# Refining a minibinder against a Devosia GH36 C-terminal domain-containing protein

The starting design, a 70-residue minibinder, lay with its second and third helices against a GH36 C-terminal domain-containing protein from Devosia sp.

Target sequence: DLAQWSEAECSAATQHIARYKSLRHVITRGDLYRLAPPTHGSISGFIYVAKDKSEAVLFIHRGFRERVTDNESLLIDGLDPTSVYIVEGHDTAMSGRAWARIGYQPALKNLEGAMLHVRRQ

Starting design: MSMKELAKKNIKDKKEQEAVENFFNWLWGILEAARRQKIRERGKLSEEEKEEYKKQFKKYKKLIKKLILS

Modelled complex:
Amino acid sequence: DLAQWSEAECSAATQHIARYKSLRHVITRGDLYRLAPPTHGSISGFIYVAKDKSEAVLFIHRGFRERVTDNESLLIDGLDPTSVYIVEGHDTAMSGRAWARIGYQPALKNLEGAMLHVRRQ
Amino acid sequence: MSMKELAKKNIKDKKEQEAVENFFNWLWGILEAARRQKIRERGKLSEEEKEEYKKQFKKYKKLIKKLILS
């Protein structure tokens, strides 16, 4: 059963499930926005934004591409345009408007994903 | 039984049902990386490997159900 998965896959699954449980209150209570590019880009995602816009949980996934471009951005919808937010693992704070217009440029290899906590400053 | 059906049976809140289903699909997409690499290297999976992958997928759904819903 689990013995048929690699050690890395089992560990990743366990870690993602634990992260989901710790962030479940935002995920189940927040508003869902799907973040697909207008064309078939390799980065996709969805975000659950708390009703009060104080925080969000961003799910992203890079689909497979033979050619990977370094400057692909994912526009983040749903945030308060006048508030400033930090995305987990990114050291630049931007307004919700800037996240929606400039976007987030994840460092993901093919078929990788991330579950990121987004916090209002 | 599909993950959608399991979520509906065990969770009353529709938004929570959707959230669990979205999480399941997202996580499975990440875990498929090894399968995708084998296809790139070999061009296809053998019939035995395809059947094993289907078994793993079923077991994965049960694991997610146990860890999220219970």

The binder's helix 2 set Phe23 and Trp26 into a largely hydrophobic patch formed by the target's His16, Tyr20, Phe59 and Met115. Helix 3 ran from the target's N-terminus past Trp5 to Ile17 and Lys21.

Nothing here was assayed: the structures were predicted, and every outcome was computed from them. Each variant was built on, and compared with, the best design so far, called the working design. Mutated residues always belong to the binder, and the partners they touch belong to the target.

## The central patch and the end of helix 2

The first variant changed phenylalanine 23 to tyrosine and lysine 59 to glutamate. Phe23 had nestled among His16, Ile17, Tyr20, Phe59 and Met115, while Lys59, in helix 3, formed a salt bridge with Asp1. The modelled interface deteriorated. Tyr23 hydrogen-bonded to the backbone of His16 and Ile17 but left Met115, and Glu59 found no stable partner. Burying a hydroxyl or losing the charge pair could have been responsible.

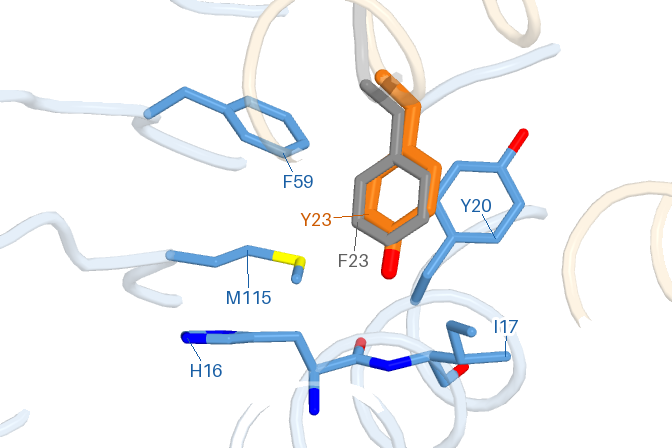
Phenylalanine 23 to tyrosine near His16, Tyr20 and Phe59, with the old side chain gray, the new one orange and target residues blue. Only one of the repeated predictions is pictured each time, with dashes for its possible hydrogen bonds; a bond that most other predictions lack is treated as absent in the text.

Next came glutamate 32 to methionine and arginine 40 to lysine, both in helix 2. Glu32 had no lasting contact, and Arg40 rested against Phe64. The modelled interface was essentially unchanged. Met32 only grazed Trp5 and Lys40 let go of Phe64, suggesting that this peripheral contact mattered little.

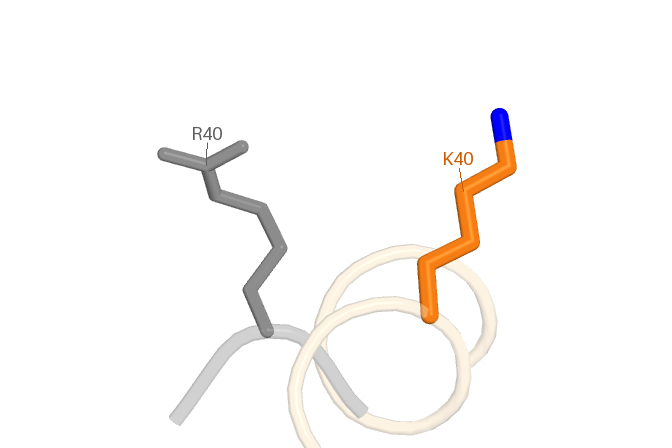
Arginine 40 to lysine, with the old binder laid onto the new pose and no target residue close enough to draw.

## Helix 3, from Trp5 to Lys21

Glutamine 56 to leucine was paired with lysine 65 to isoleucine. Gln56 had leaned on Gln4, whereas Lys65 made no consistent contact. This time the modelled interface improved, and the variant became the working design. Leu56 spread across Ala3, Gln4 and Trp5, and the binder's Arg35 gained a salt bridge with Glu9. Ile65 stayed off the target, so nonpolar packing by Leu56 was the likelier cause, though it was not tested alone.

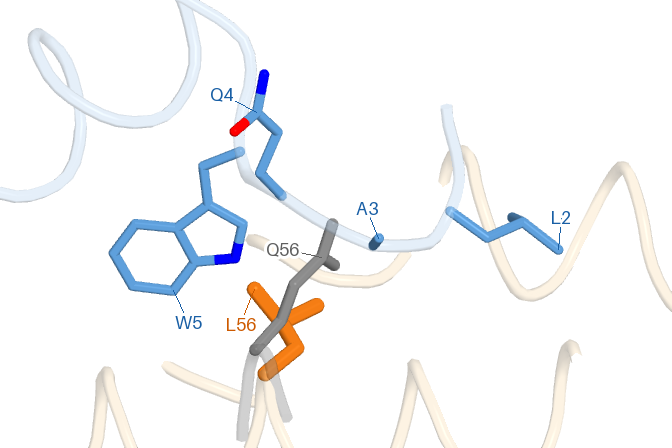
Glutamine 56 to leucine beside the target's Ala3, Gln4 and Trp5.

The following variant took tyrosine 60 to leucine and leucine 67 to glutamate. Tyr60 had lain against Trp5, and Leu67 against Ile17, with a backbone hydrogen bond to Lys21. The modelled interface improved, so both mutations were carried forward. Leu60 still met Trp5, while Glu67 kept the old contacts and added a salt bridge to Lys21. The binder's Glu16 also paired with Arg24. Better charge matching or a better fit at Trp5 may have helped.

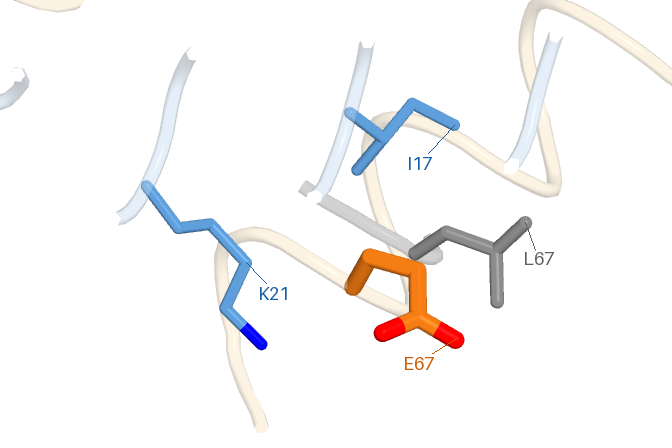
Leucine 67 to glutamate beside the target's Ile17 and Lys21.

Valine 20 to glutamine, in helix 2, was then combined with lysine 59 to glutamate. Val20 had just reached the target's Tyr20, and Lys59 now lay along Trp5. A large deterioration of the modelled interface followed. Gln20 and Glu59 only brushed those same partners, and the salt bridges to Arg24 and Lys21 disappeared. A polar group at the mostly sheltered edge of the interface may have unsettled the fit, but the contacts did not establish a cause.

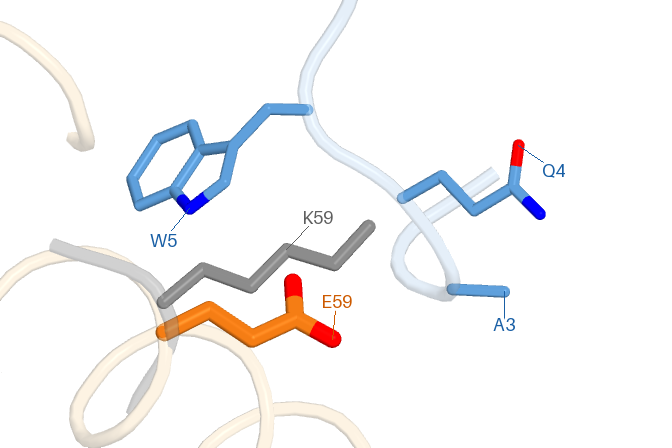
Lysine 59 to glutamate near the target's Ala3, Gln4 and Trp5.

Another variant changed glutamate 52 to methionine and glutamate 67 to alanine. Glu52 had skimmed Gln4, and Glu67 engaged Ile17 and Lys21. The modelled interface held level. Met52 made only glancing contacts, and Ala67 retained just the backbone hydrogen bond, so the Lys21 salt bridge appeared dispensable.

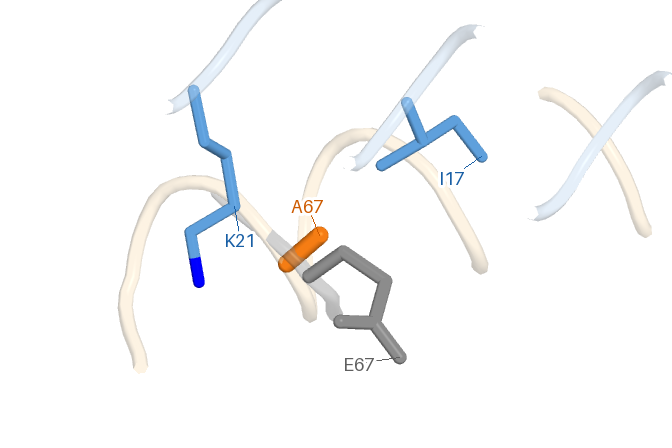
Glutamate 67 to alanine beside the target's Ile17 and Lys21.

## The flanks of the interface

Alanine 33 to aspartate came with isoleucine 68 to tyrosine. Ala33, in helix 2, had sat against Leu111. Ile68, late in helix 3, touched Tyr20 and Arg24 and hydrogen-bonded to the latter through backbone. The modelled interface deteriorated sharply. Tyr68 kept both neighbours but lost that bond, and Asp33 pressed a charge against Leu111. Either the bulkier ring or the carboxylate on a nonpolar surface could have been costly.

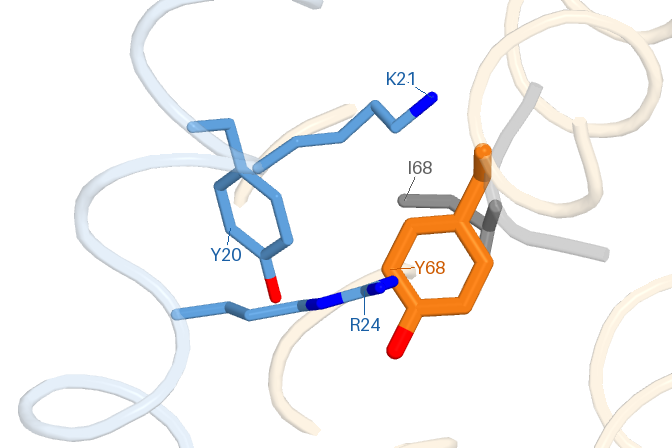
Isoleucine 68 to tyrosine near the target's Tyr20, Lys21 and Arg24.

Glutamate 32 to threonine and leucine 63 to lysine followed. Glu32 still lacked a partner, while Leu63 touched Trp5 and Ile17. The modelled interface improved, making this the new working design. Thr32 settled against Trp5, and Lys63 stretched along Ala13, Thr14 and Ile17, hydrogen-bonding to Thr14. Lysine's hydrocarbon stem and polar tip plausibly suited that mixed surface, although Thr32 may have shared the credit. The gain came even as the binder's Glu67 lost its salt bridge.

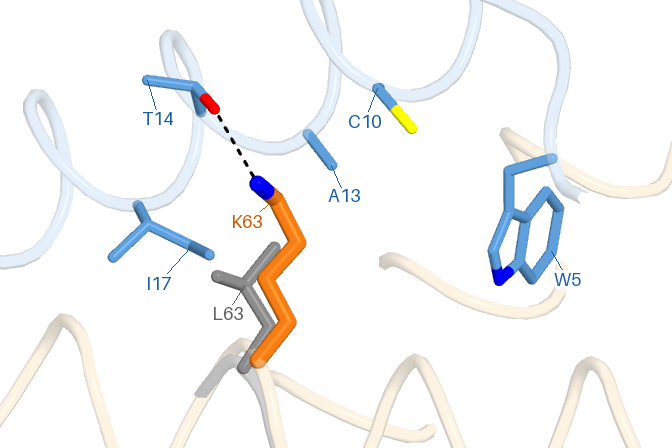
Leucine 63 to lysine near the target's Ala13, Thr14 and Ile17.

At opposite ends of helix 3, glutamate 52 went to methionine and the terminal serine 70 to tyrosine. Glu52 now touched Ala3, and Ser70 hydrogen-bonded to Lys21. Little changed in the quality of the modelled interface, and neither mutation was kept. Met52 shifted to Leu2 and Tyr70 gave up the hydrogen bonds, hinting that these edges were forgiving.

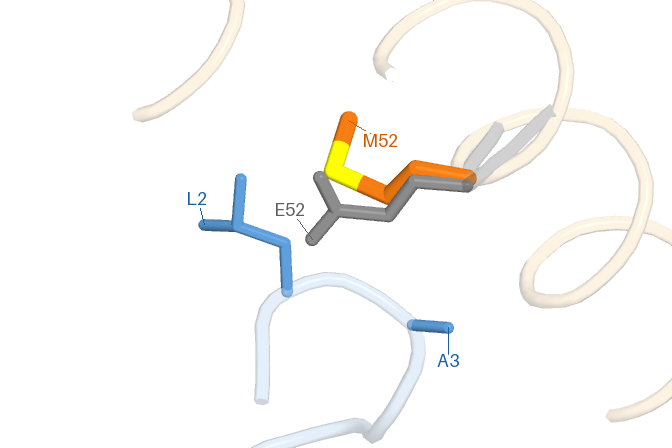
Glutamate 52 to methionine beside the target's Leu2 and Ala3.

## The hydrophobic contacts of both helices

Phenylalanine 23 to proline, in the central patch, was tried with leucine 56 to tyrosine, where leucine had covered Gln4 and Trp5. The modelled interface deteriorated greatly. Pro23 kept only Tyr20 and Phe59, while Tyr56 touched Ala3 and hydrogen-bonded to Trp5. Proline cannot donate a helical backbone hydrogen bond and may have distorted helix 2, though the tyrosine could also have contributed.

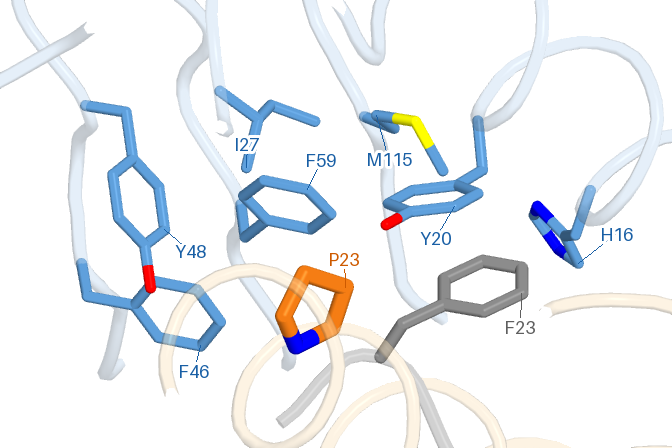
Phenylalanine 23 to proline near the target's His16, Tyr20, Phe59 and Met115.

The same central residue changed again in phenylalanine 23 to leucine, alongside lysine 59 to glutamate. Lys59 had by now formed a hydrogen bond to the Ala3 backbone. The modelled interface fared about the same, and the working design stood. Leu23 touched only Tyr20, and Glu59 made faint contact with Trp5. Position 23 therefore seemed to accept a smaller nonpolar, helix-friendly residue. Glu59 was tolerated here too, weakening the case against it in earlier variants.

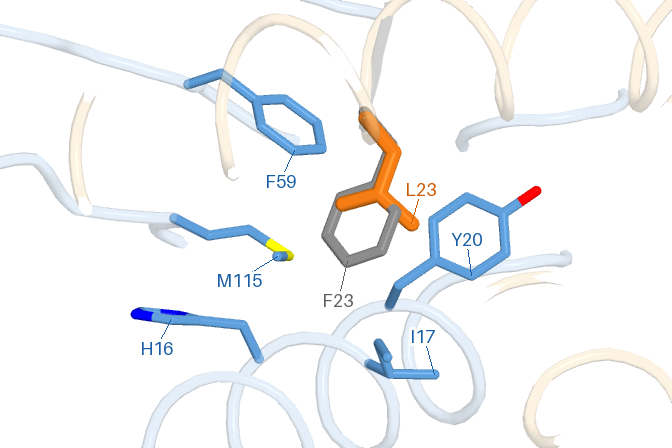
Phenylalanine 23 to leucine near the target's His16, Tyr20, Phe59 and Met115.

Leucine 31 to tyrosine was joined by glutamate 67 to leucine. Leu31, in helix 2, had fitted against Trp5 and Ala13, while Glu67 met Ile17 and Lys21. The result was a far poorer modelled interface. Tyr31 reached Glu9 and hydrogen-bonded to the Ala13 backbone, but the binder's Trp28 and Thr32 lost Trp5. Since Leu67 restored the starting residue with unchanged contacts, crowding by the tyrosine was the likelier explanation.

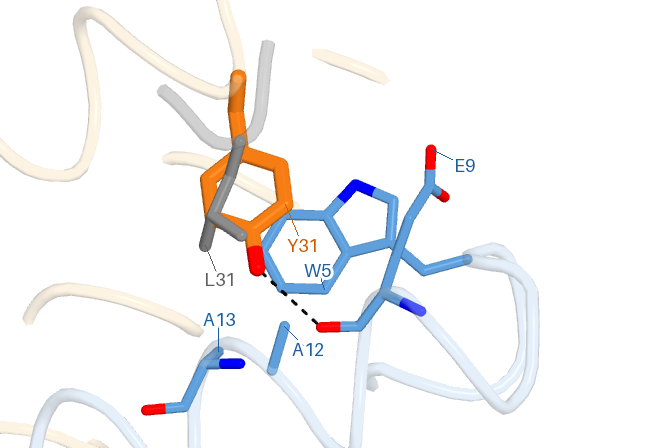
Leucine 31 to tyrosine among the target's Trp5, Glu9, Ala12 and Ala13.

Neighbouring helix 3 positions changed in lysine 63 to phenylalanine and isoleucine 64 to tryptophan. Both old residues had touched Ile17, with Lys63 also engaging Ala13 and Thr14. The modelled interface deteriorated steeply. Trp64 stayed on Ile17, but Phe63 scarcely reached Thr14 and could not hydrogen-bond to it. Adjacent aromatic rings were probably too bulky for this surface.

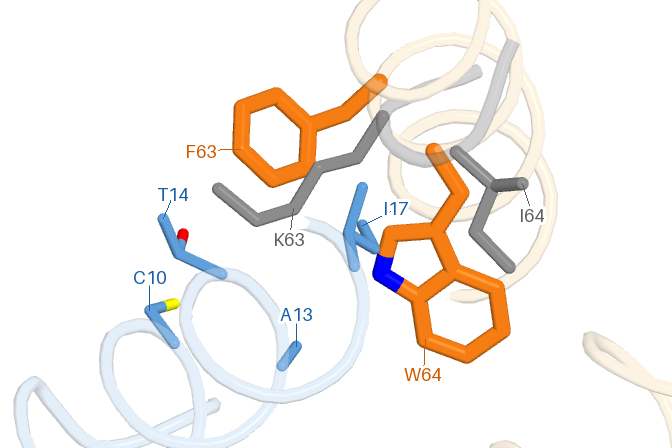
Lysine 63 to phenylalanine and isoleucine 64 to tryptophan near the target's Ala13, Thr14 and Ile17.

## The start of helix 2

Lysine 15 to glutamate accompanied alanine 19 to isoleucine. Lys15 had hydrogen-bonded to the Gly30 backbone, close to the like-charged Lys51, and Ala19 lightly touched Tyr20, Ile27 and Tyr48. The modelled interface became much worse. Glu15 found no partner, despite the nearby positive charge. Ile19 pressed against its neighbours and Thr28, while the binder's Glu16 lost Tyr20, Arg24 and Thr28. The larger side chain may have wedged the helix away, compounding the lost hydrogen bond.

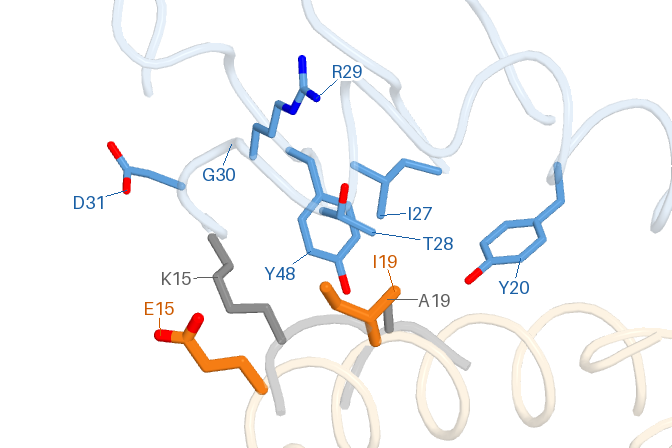
Lysine 15 to glutamate and alanine 19 to isoleucine near the target's Tyr20, Ile27, Gly30 and Tyr48.

Glutamate 18 to aspartate was made with glutamate 67 to valine. Glu18 no longer had a stable partner, and Glu67 still met Ile17 and Lys21. The modelled interface deteriorated. Asp18 remained free and Val67 kept the same contacts, so those contacts offered no explanation. Both replacements favor helices less than glutamate does, which may have mattered.

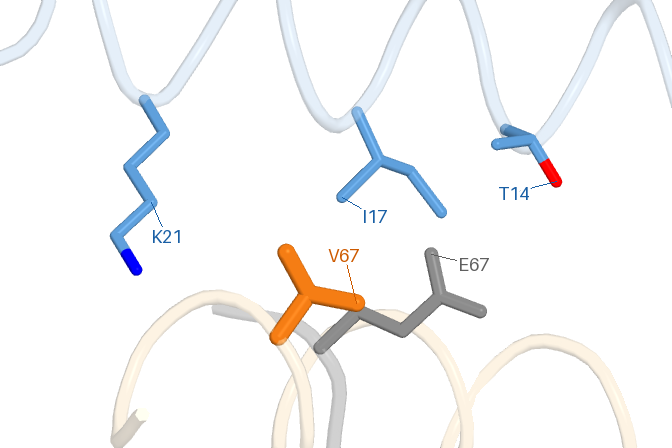
Glutamate 67 to valine near the target's Thr14, Ile17 and Lys21.

Aspartate 13 to leucine, in the loop before helix 2, came with alanine 19 to aspartate. Asp13 had grazed Thr28, and Ala19 sat just within reach of Tyr20, Ile27 and Tyr48. Here the modelled interface deteriorated severely. Leu13 left the target, and Asp19 hydrogen-bonded to Tyr48 while lying against Ile27. The binder's Glu16 again lost Tyr20 and Arg24, suggesting that position 19 had little room for anything larger than alanine, although neither replacement was tested alone.

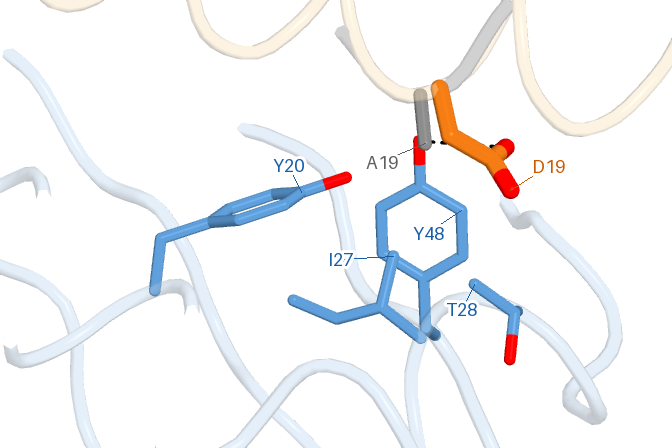
Alanine 19 to aspartate among the target's Tyr20, Ile27, Thr28 and Tyr48.

## What the target wants from a binder

The best design carried Thr32, Leu56, Leu60, Lys63, Ile65 and Glu67. Its modelled interface was far better than the starting one and was predicted with confidence.

Final design: MSMKELAKKNIKDKKEQEAVENFFNWLWGILTAARRQKIRERGKLSEEEKEEYKKLFKKLKKKIIKEILS

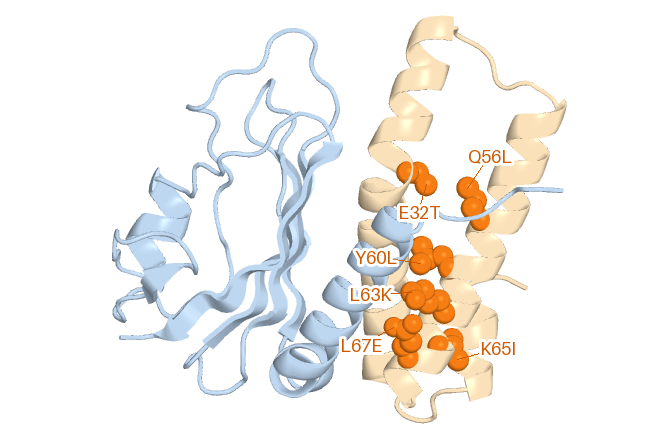
The final complex, with the target pale blue, the binder pale orange and the side chains that differ from the start as orange spheres.

The predictions favored a nonpolar core, with phenylalanine or leucine at binder position 23 beside Trp26, which was never varied. Around the target's Trp5 they favored modest side chains: Leu31, Thr32, Leu56 and Leu60. Along Thr14 and Ile17 they preferred flexible Lys63 beside compact Ile64. The binder's Lys15, Glu16 and Asn22 supplied polar contacts at the rim, while positions 40, 52 and 70 looked tolerant and the salt bridge from 67 optional.

Because mutations came in pairs, the warnings remain inferences. The predictions argued against enlarging Ala19, placing proline in helix 2, setting a charge against the target's Leu111, and forcing aromatic rings into binder positions 31, 56, 63, 64 or 68. A new hydrogen bond was no guarantee of a better modelled interface when the side chain displaced the contacts around it.